# Editing a nanobody against a C-type lysozyme inhibitor domain-containing protein

The target was a C-type lysozyme inhibitor domain-containing protein from Nitratireductor.

Target sequence: MRRFFSILSIALVAATGARAAMLEIDLPFADAVETKAASYTCPHQSFDVTYYNAGENALAVLAFEDRSVVMVNVLSASGAKYAGGTLVWWTKGDRGDLYDVSQGDDADPVSCTVRE

Starting nanobody, numbered sequentially rather than by an antibody scheme: QVQLVESGGALVQPGGSLRLSCAASGFTISYYFMRWYRQAPGKEREWVAGIWGYRGSTSYEDSVEGRFTISRDDARNTVYLQMNSLKPEDTAVYYCTKDVGGPSVPSEPDYWGQGTQVTVSS

The two are predicted to dock like this:
């Protein structure tokens, strides 16, 4: 009995592109989308932020080593405050404070500065 | 298409006040982070103040906080910088910019047009 079942394993190549997903949002009253990227250095970590402006919408996408978090600009009396998931990213000039509200209301933020 | 015209710069004595204006055209100022920058001779350009969002949230560089006030008139599409208690260290060309959120580095090359000169000297 000759069986050539042999090589059916067409290789399942895990594409590295599976680590990236595209999100497309149609904003009917936005004239353009403008972006700015920045890298931040913090005491024990670094991450990148991409900022987006589209009409009245302002977003910040924080890219950590193992995840990304999309944040929306929200009302603040001072600075620019972005919220997403359990995180708050609060910026002023070249500085930013990263809060994680899952660690309690009184937890200290991680203070970061833009890296040149 | 985007235009920003700064005005109101003058020579003033220490302790004096000035109001700078930035008339914008080609976009709606309340949709963007509007910022003032300044550049003194021989120094790098530095961020001074910003205003953004529907309700006009504000922020200031530490050395001007309490002395300078950024505001805007959405009906006139104009941003203002009220500068009080002026010091010789405030001497610079002041530029208004349209920006995206994030660091103080401007995103538009054309922001750096003429600017308006402020000189504080006794």
């Amino acid at each position: 009995m000759r069986r050539f079942f042999s090589i059916l394993s067409i290789a399942l190549v895990a594409a590295t592109g599976a680590r990236a997903a595209m999100l497309e949002i149609d904003l009917p009253f936005a004239d353009a989308v403008e972006t700015k990227a920045a890298s931040y250095t913090c005491p024990h970590q670094s991450f990148d932020v991409t900022y987006y402006n589209a009409g009245e919408n302002a977003l910040a996408v924080l890219a950590f080593e193992d995840r990304s978090v999309v944040m929306v600009n929200v009302l603040s009396a001072s600075g620019a405050k972005y919220a997403g998931g359990t995180l708050v990213w609060w910026t002023k000039g070249d500085r930013g404070d990263l809060y994680d509200v899952s660690q309690g209301d009184d937890a200290d933020p991680v203070s970061c500065t833009v890296r040149e | 298409q985007v235009q920003l015209v700064e005005s109101g710069g003058a020579l003033v004595q220490p302790g004096g006040s000035l109001r700078l204006s930035c008339a914008a055209s080609g976009f709606t100022i309340s949709y963007y982070f509007m910022r003032w920058y300044r550049q003194a001779p021989g120094k790098e350009r530095e961020w001074v103040a910003g205003i953004w969002g529907y309700r006009g949230s504000t922020s200031y560089e530490d050395s001007v906080e309490g002395r300078f006030t950024i505001s805007r008139d959405d009906a006139r599409n104009t941003v203002y910088l009220q500068m009080n208690s002026l010091k010789p260290e405030d001497t610079a060309v002041y530029y208004c910019t349209k920006d995206v959120g994030g660091p103080s580095v401007p995103s538009e090359p054309d922001y750096w047009g003429q600017g308006t000169q402020v000189t504080v000297s006794s």

All structures and binding outcomes here were predicted by computer, and none was measured.

## Step 1: G102L

Carrying G102L, the binder was predicted to bind far worse than the starting design. Gly102, in CDR3, had only grazed the target's Tyr40, Tyr51, Tyr82 and Gly93, and with leucine there the complex could not be modelled reliably. Glycine has no side chain and allows unusual backbone angles, so leucine may have crowded the site or distorted the loop. Gly102 stayed.

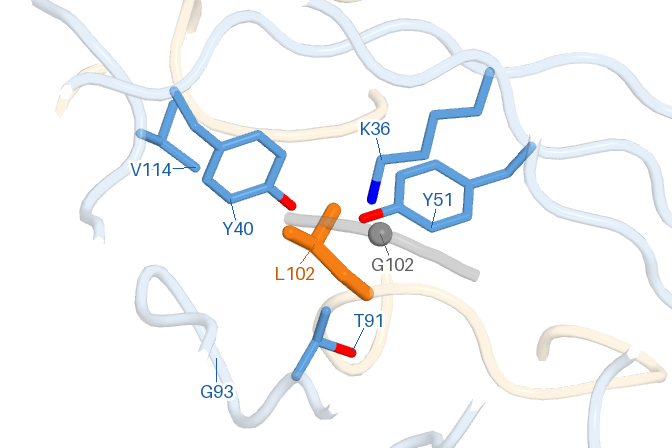
G102L, with the old residue in gray, the new one in orange, and target residues including Tyr40, Tyr51 and Gly93 in blue. Dashes in these pictures mark polar contacts in a single prediction; only those that persist from model to model count as bonds in the text.

## Step 2: W52N

Predicted binding strength for the W52N variant was higher than for the starting design. In CDR2, Trp52 had rested against the target's Gly79 and Ala80, whereas the smaller Asn52 hydrogen-bonded to the backbone of Gly79. The binder's Ser57 moved its hydrogen bond from the backbone of target Ser76 to that of Gly79, and its Tyr54 gained contact with target Glu56.

This target loop is built from small residues, and its accessible backbone probably suited a compact polar partner better than a large ring. W52N was carried forward.

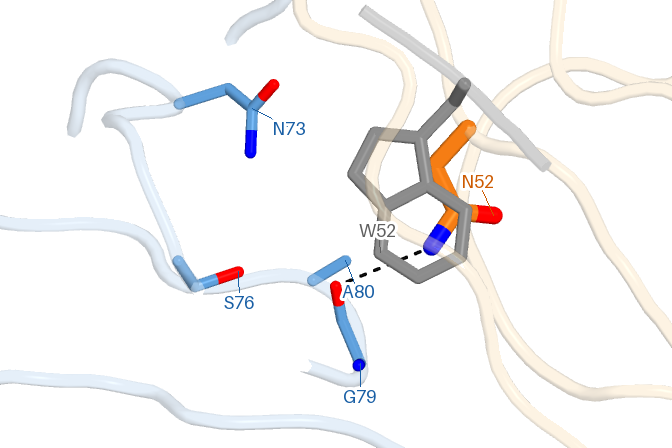
W52N beside the target's Asn73, Ser76, Gly79 and Ala80.

## Step 3: F33D

The F33D edit seemed to hurt predicted binding badly compared with the best design so far. Phe33, in CDR1, had lain against the target's Ala80, while the aspartate variant had no dependable binding arrangement. Burying a charge beside a methyl group is costly, which may have compounded the loss of the ring. The edit was dropped.

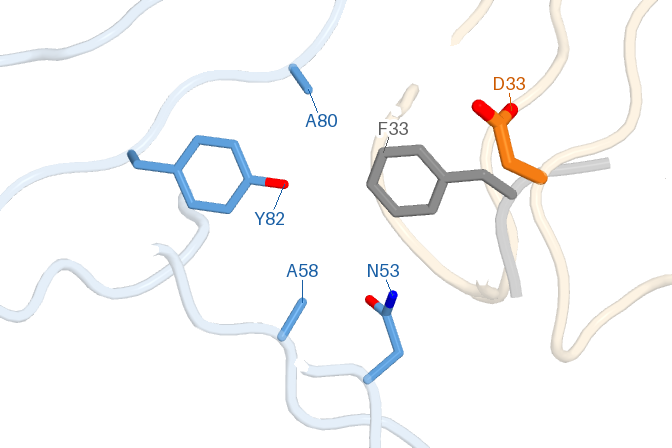
F33D near the target's Asn53, Ala58, Ala80 and Tyr82.

## Step 4: G101F

Our model estimated that G101F greatly diminished binding relative to the best design so far. The backbone of Gly101, in CDR3, had hydrogen-bonded to the target's Asn53. With phenylalanine, the binder's placement became uncertain. A backbone lying that close to the target plausibly left no space for a side chain, and glycine was retained.

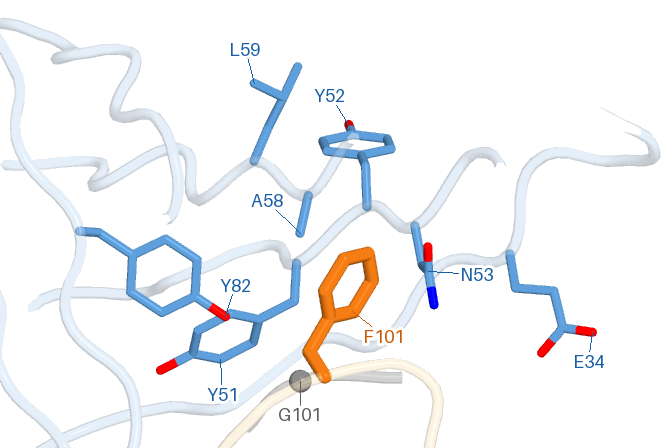
G101F among target residues including Tyr51, Asn53, Ala58 and Tyr82.

## Step 5: D99T

For D99T, predicted affinity was sharply down on the best design so far. Asp99, in CDR3, had formed a salt bridge with the target's Lys36, and no convincing complex emerged with threonine. A hydroxyl can hydrogen-bond but cannot balance a lysine's charge, so the negative charge was probably what mattered. Asp99 stayed.

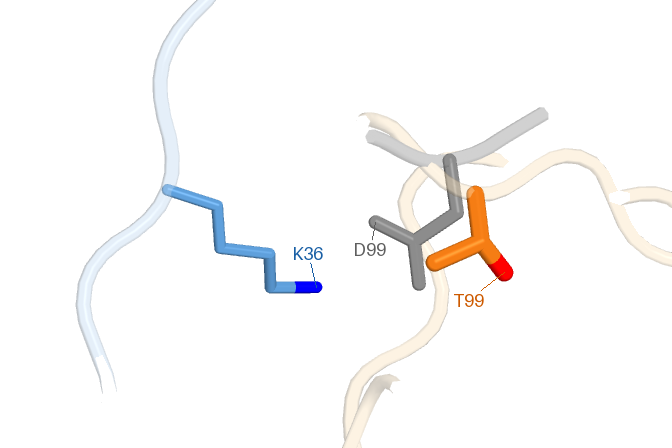
D99T beside the target's Lys36.

## Step 6: F33Q

With F33Q, the binder's modelled binding was severely impaired relative to the best design so far. The edit removed the CDR1 ring that met the target's Ala80, and the variant could not be placed with any certainty. Glutamine is neutral, so aspartate's charge was unlikely to be the whole explanation in step 3. Both results pointed to lost hydrophobic packing, and Phe33 was kept.

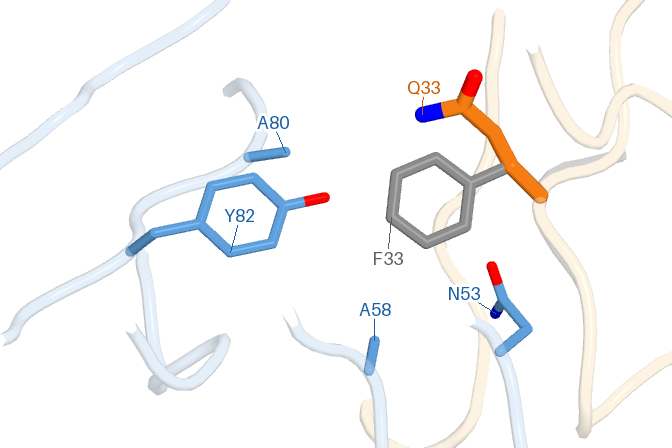
F33Q, laid onto the earlier design's pose, with the target's Asn53, Ala58, Ala80 and Tyr82.

## Step 7: V105I

Computed binding strength for the V105I variant came out higher than for the best design so far. Val105, in CDR3, had merely brushed the target's Lys36, but Ile105 nestled against the target's Asp94, Val114 and Glu116.

Isoleucine is just one carbon larger. That extra reach apparently let it meet the hydrophobic Val114 and perhaps the nonpolar parts of the two acidic residues. V105I joined W52N in the best design so far.

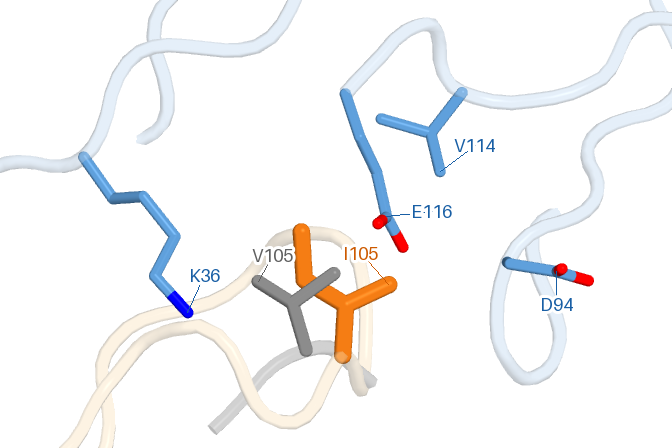
V105I with the target's Lys36, Asp94, Val114 and Glu116.

## Step 8: G101Y

The G101Y edit was predicted to hurt greatly, set against the best design so far. Where the binder's Gly101 had made its backbone hydrogen bond to target Asn53, tyrosine yielded no trustworthy complex. Its hydroxyl brought no rescue over phenylalanine, consistent with a shortage of room at this part of CDR3. The edit was discarded.

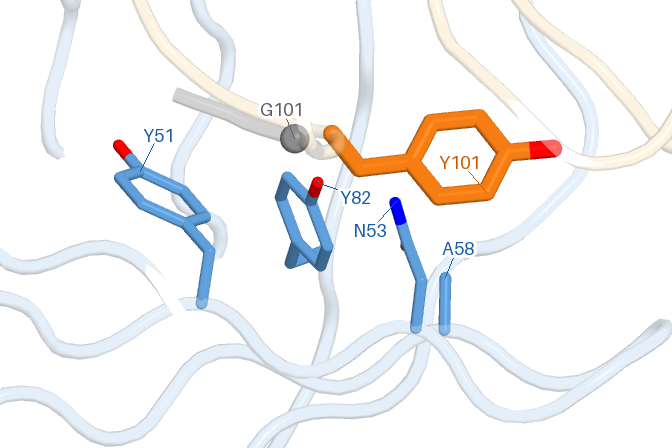
G101Y near the target's Tyr51, Asn53, Ala58 and Tyr82.

## Step 9: S104Y

By our model's estimate, S104Y weakened binding compared with the best design so far. Ser104, in CDR3, had sat against the target's Gly93, their backbones joined by a hydrogen bond. Tyr104 kept the contact but lost the bond, and the binder's framework residue Trp47 also lost touch with Gly93. The bulky ring probably nudged the chains apart, illustrating how a backbone bond can depend on side-chain size. Ser104 remained.

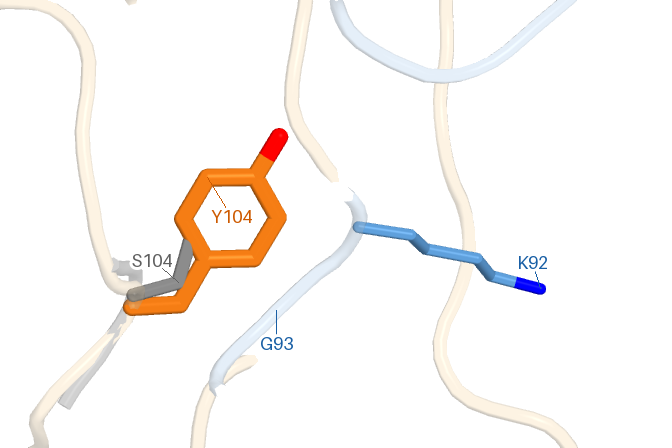
S104Y beside the target's Lys92 and Gly93.

## Step 10: Y31R

Y31R sent predicted affinity far below that of the best design so far. Tyr31, in CDR1, had leaned on the target's Gly55 and Glu56 while its backbone hydrogen-bonded to target Asn53. Arginine might have paired with Glu56, yet no reliable binding mode was found. A flat ring may have fitted this loop better than a flexible charged chain, and Tyr31 stayed.

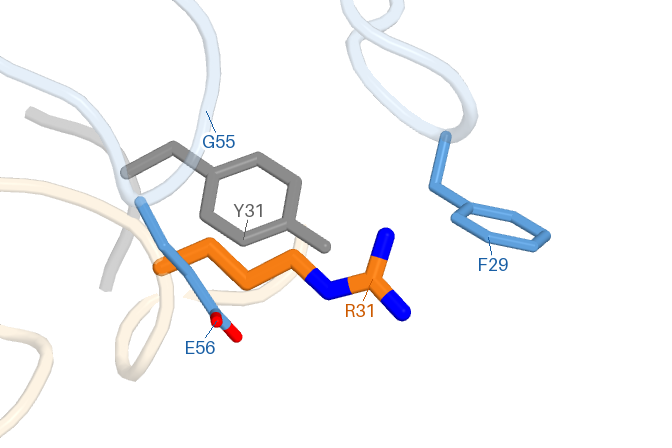
Y31R with the target's Phe29, Gly55 and Glu56.

## Step 11: G101T

Carrying G101T, the binder was expected to bind much more weakly than the best design so far. Once again, replacing the CDR3 glycine that bonded to target Asn53 left the binder without a well-defined position. Threonine is much smaller than the rings tried earlier, suggesting that even modest bulk was too much or that the loop needed glycine's backbone freedom. Gly101 was kept.

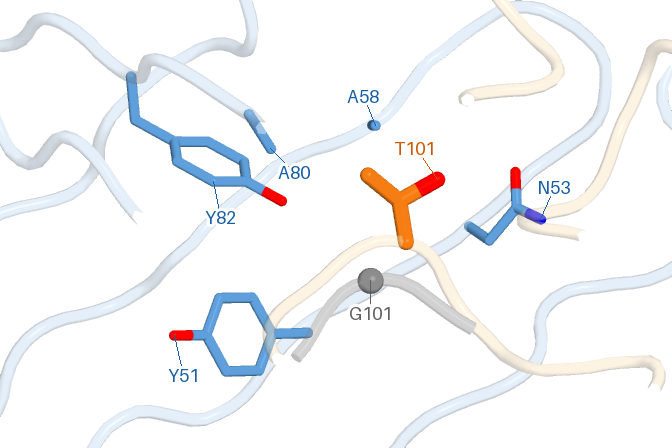
G101T among the target's Tyr51, Asn53, Ala58, Ala80 and Tyr82.

## Step 12: Y32R

Modelled binding strength for the Y32R variant was lower than for the best design so far. Tyr32, in CDR1, had both pressed against and hydrogen-bonded to the target's Glu34, and Arg32 made a salt bridge there instead.

Elsewhere, the binder's Phe33 and Pro103 gained contacts with target Ala58 and Lys36, respectively, and its Gly101 switched its backbone hydrogen bond from target Asn53 to Lys36. The new charge pair apparently did not repay the lost ring packing and the rearrangement of CDR3. The edit was dropped.

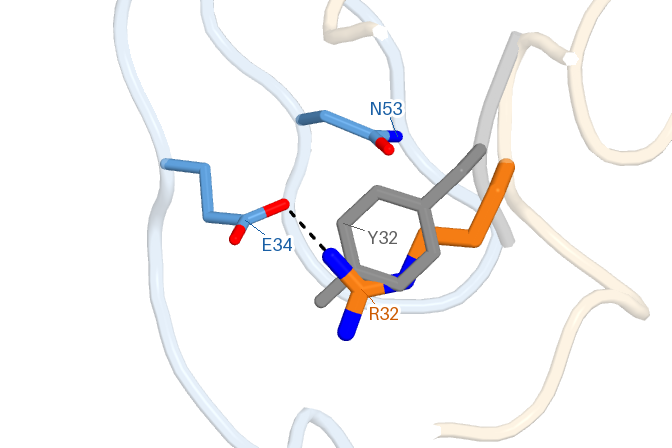
Y32R beside the target's Glu34 and Asn53.

## Step 13: K98Y

The K98Y edit seemed to hurt, with predicted binding below that of the best design so far. Lys98, in CDR3, had formed a salt bridge with the target's Glu34, which Tyr98 hardly reached. The binder's Asp99 gained packing against target Lys36, but its Gly101 lost the hydrogen bond to target Asn53. Lysine may therefore have helped position the loop as well as matching a charge, and it was retained.

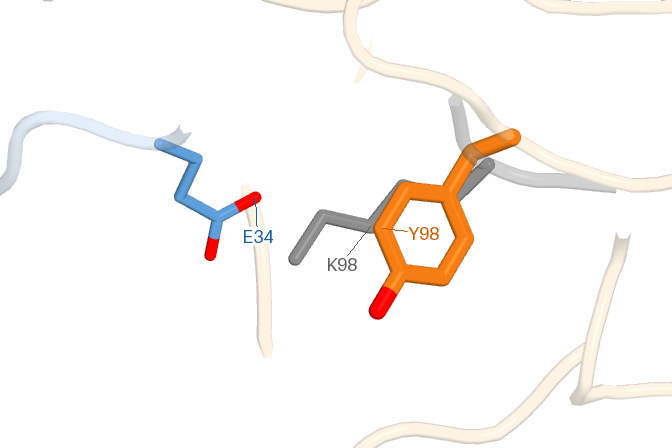
K98Y beside the target's Glu34.

## Step 14: R55W

Our model estimated that R55W boosted binding over the best design so far. Arg55, in CDR2, had only skimmed the target's Asn73, Val74 and Leu75. Trp55 settled against that stretch and hydrogen-bonded to the backbone of Asn73, although the binder's Val100 lost contact with target Tyr52.

Tryptophan offers a broad nonpolar face and a ring NH, a likely match for hydrophobic side chains beside an available backbone carbonyl. R55W was carried forward with W52N and V105I.

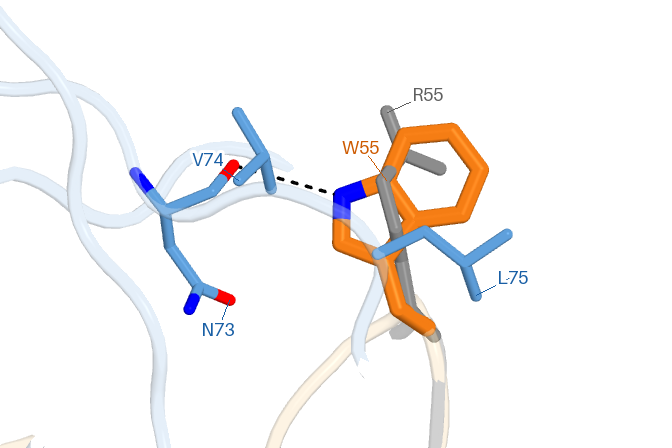
R55W with the target's Asn73, Val74 and Leu75.

## Step 15: F33S

With F33S, computed affinity fell steeply from that of the best design so far. Unlike Phe33, which met target Ala80, Ser33 made no consistent contact. The binder also lost the hydrogen bonds from Tyr32 to target Glu34 and from Asn52 to target Gly79, along with the packing of Trp47 against target Lys92.

A new salt bridge between binder Asp62 and target Arg95 did not compensate. Such scattered losses suggested that the CDR1 ring helped seat the wider interface, and Phe33 stayed.

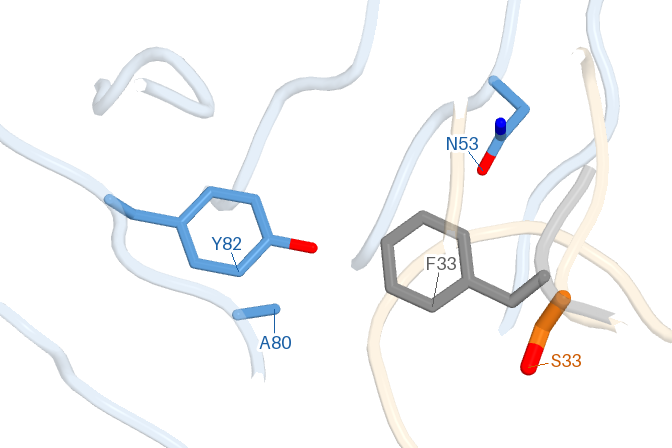
F33S near the target's Asn53, Ala80 and Tyr82.

## Step 16: Y54R

Carrying Y54R, the binder was greatly impaired in predicted binding relative to the best design so far. Tyr54, in CDR2, had rested on the target's Glu56. Arg54 kept that contact and added hydrogen bonds to target Asn53 and the backbones of Gly55, Glu56 and Asn57. The binder's Asp62 also paired with target Arg95, and its Val100 regained target Tyr52.

Meanwhile, binder Asn52 traded its hydrogen bond to target Gly79 for one to Asn73, and binder Tyr31 and Trp47 lost contact with target Asp31 and Lys92, respectively. These contacts did not readily explain so large a drop, though stripping water from arginine may have contributed. The edit was discarded.

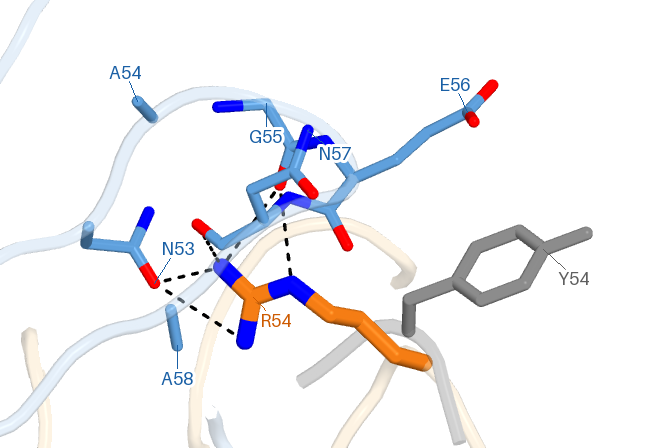
Y54R beside the target stretch from Asn53 to Ala58.

## The best design overall

The best design combined W52N, V105I and R55W. It was predicted to bind far better than the starting nanobody, with moderate confidence in its modelled interface.

Final sequence: QVQLVESGGALVQPGGSLRLSCAASGFTISYYFMRWYRQAPGKEREWVAGINGYWGSTSYEDSVEGRFTISRDDARNTVYLQMNSLKPEDTAVYYCTKDVGGPSIPSEPDYWGQGTQVTVSS

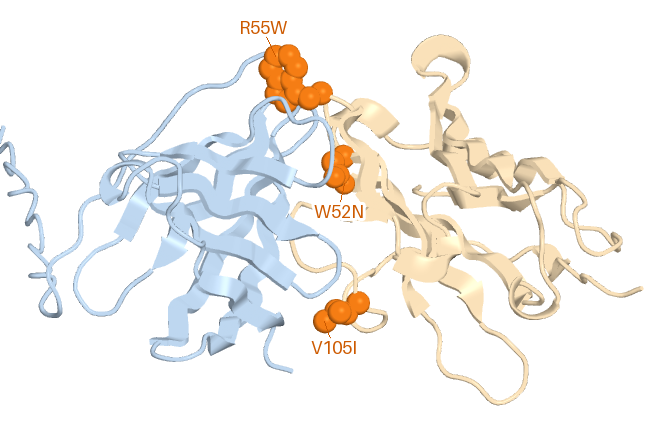
The whole final complex, with the target pale blue, the binder pale orange, and the side chains changed by W52N, R55W and V105I as orange spheres.

## What this target wants from a binder

The predictions favored a small polar residue at binder position 52 for the backbone of target Gly79, tryptophan at 55 for the target's Asn73 to Leu75 stretch, and isoleucine at 105 to reach target Val114. They also favored matched charges, with binder Lys98 facing target Glu34 and binder Asp99 facing target Lys36. The binder's Asp110 also paired with Lys36, and its Asp62 and Glu65 with target Lys92, though no edit tested them.

Aromatic rings were preferred at the binder's Tyr31, Tyr32, Phe33 and Tyr54, which together met the target's Glu34, Gly55, Glu56 and Ala80. In CDR3, the predictions favored keeping Gly101, Gly102 and Ser104, probably so the loop could lie close to target Asn53 and Gly93.

They disfavored added bulk at those CDR3 positions, polar replacements for Phe33, and arginine in place of the binder's contacting tyrosines, even beside an acidic target residue. A new hydrogen bond or salt bridge did not by itself mean better predicted binding.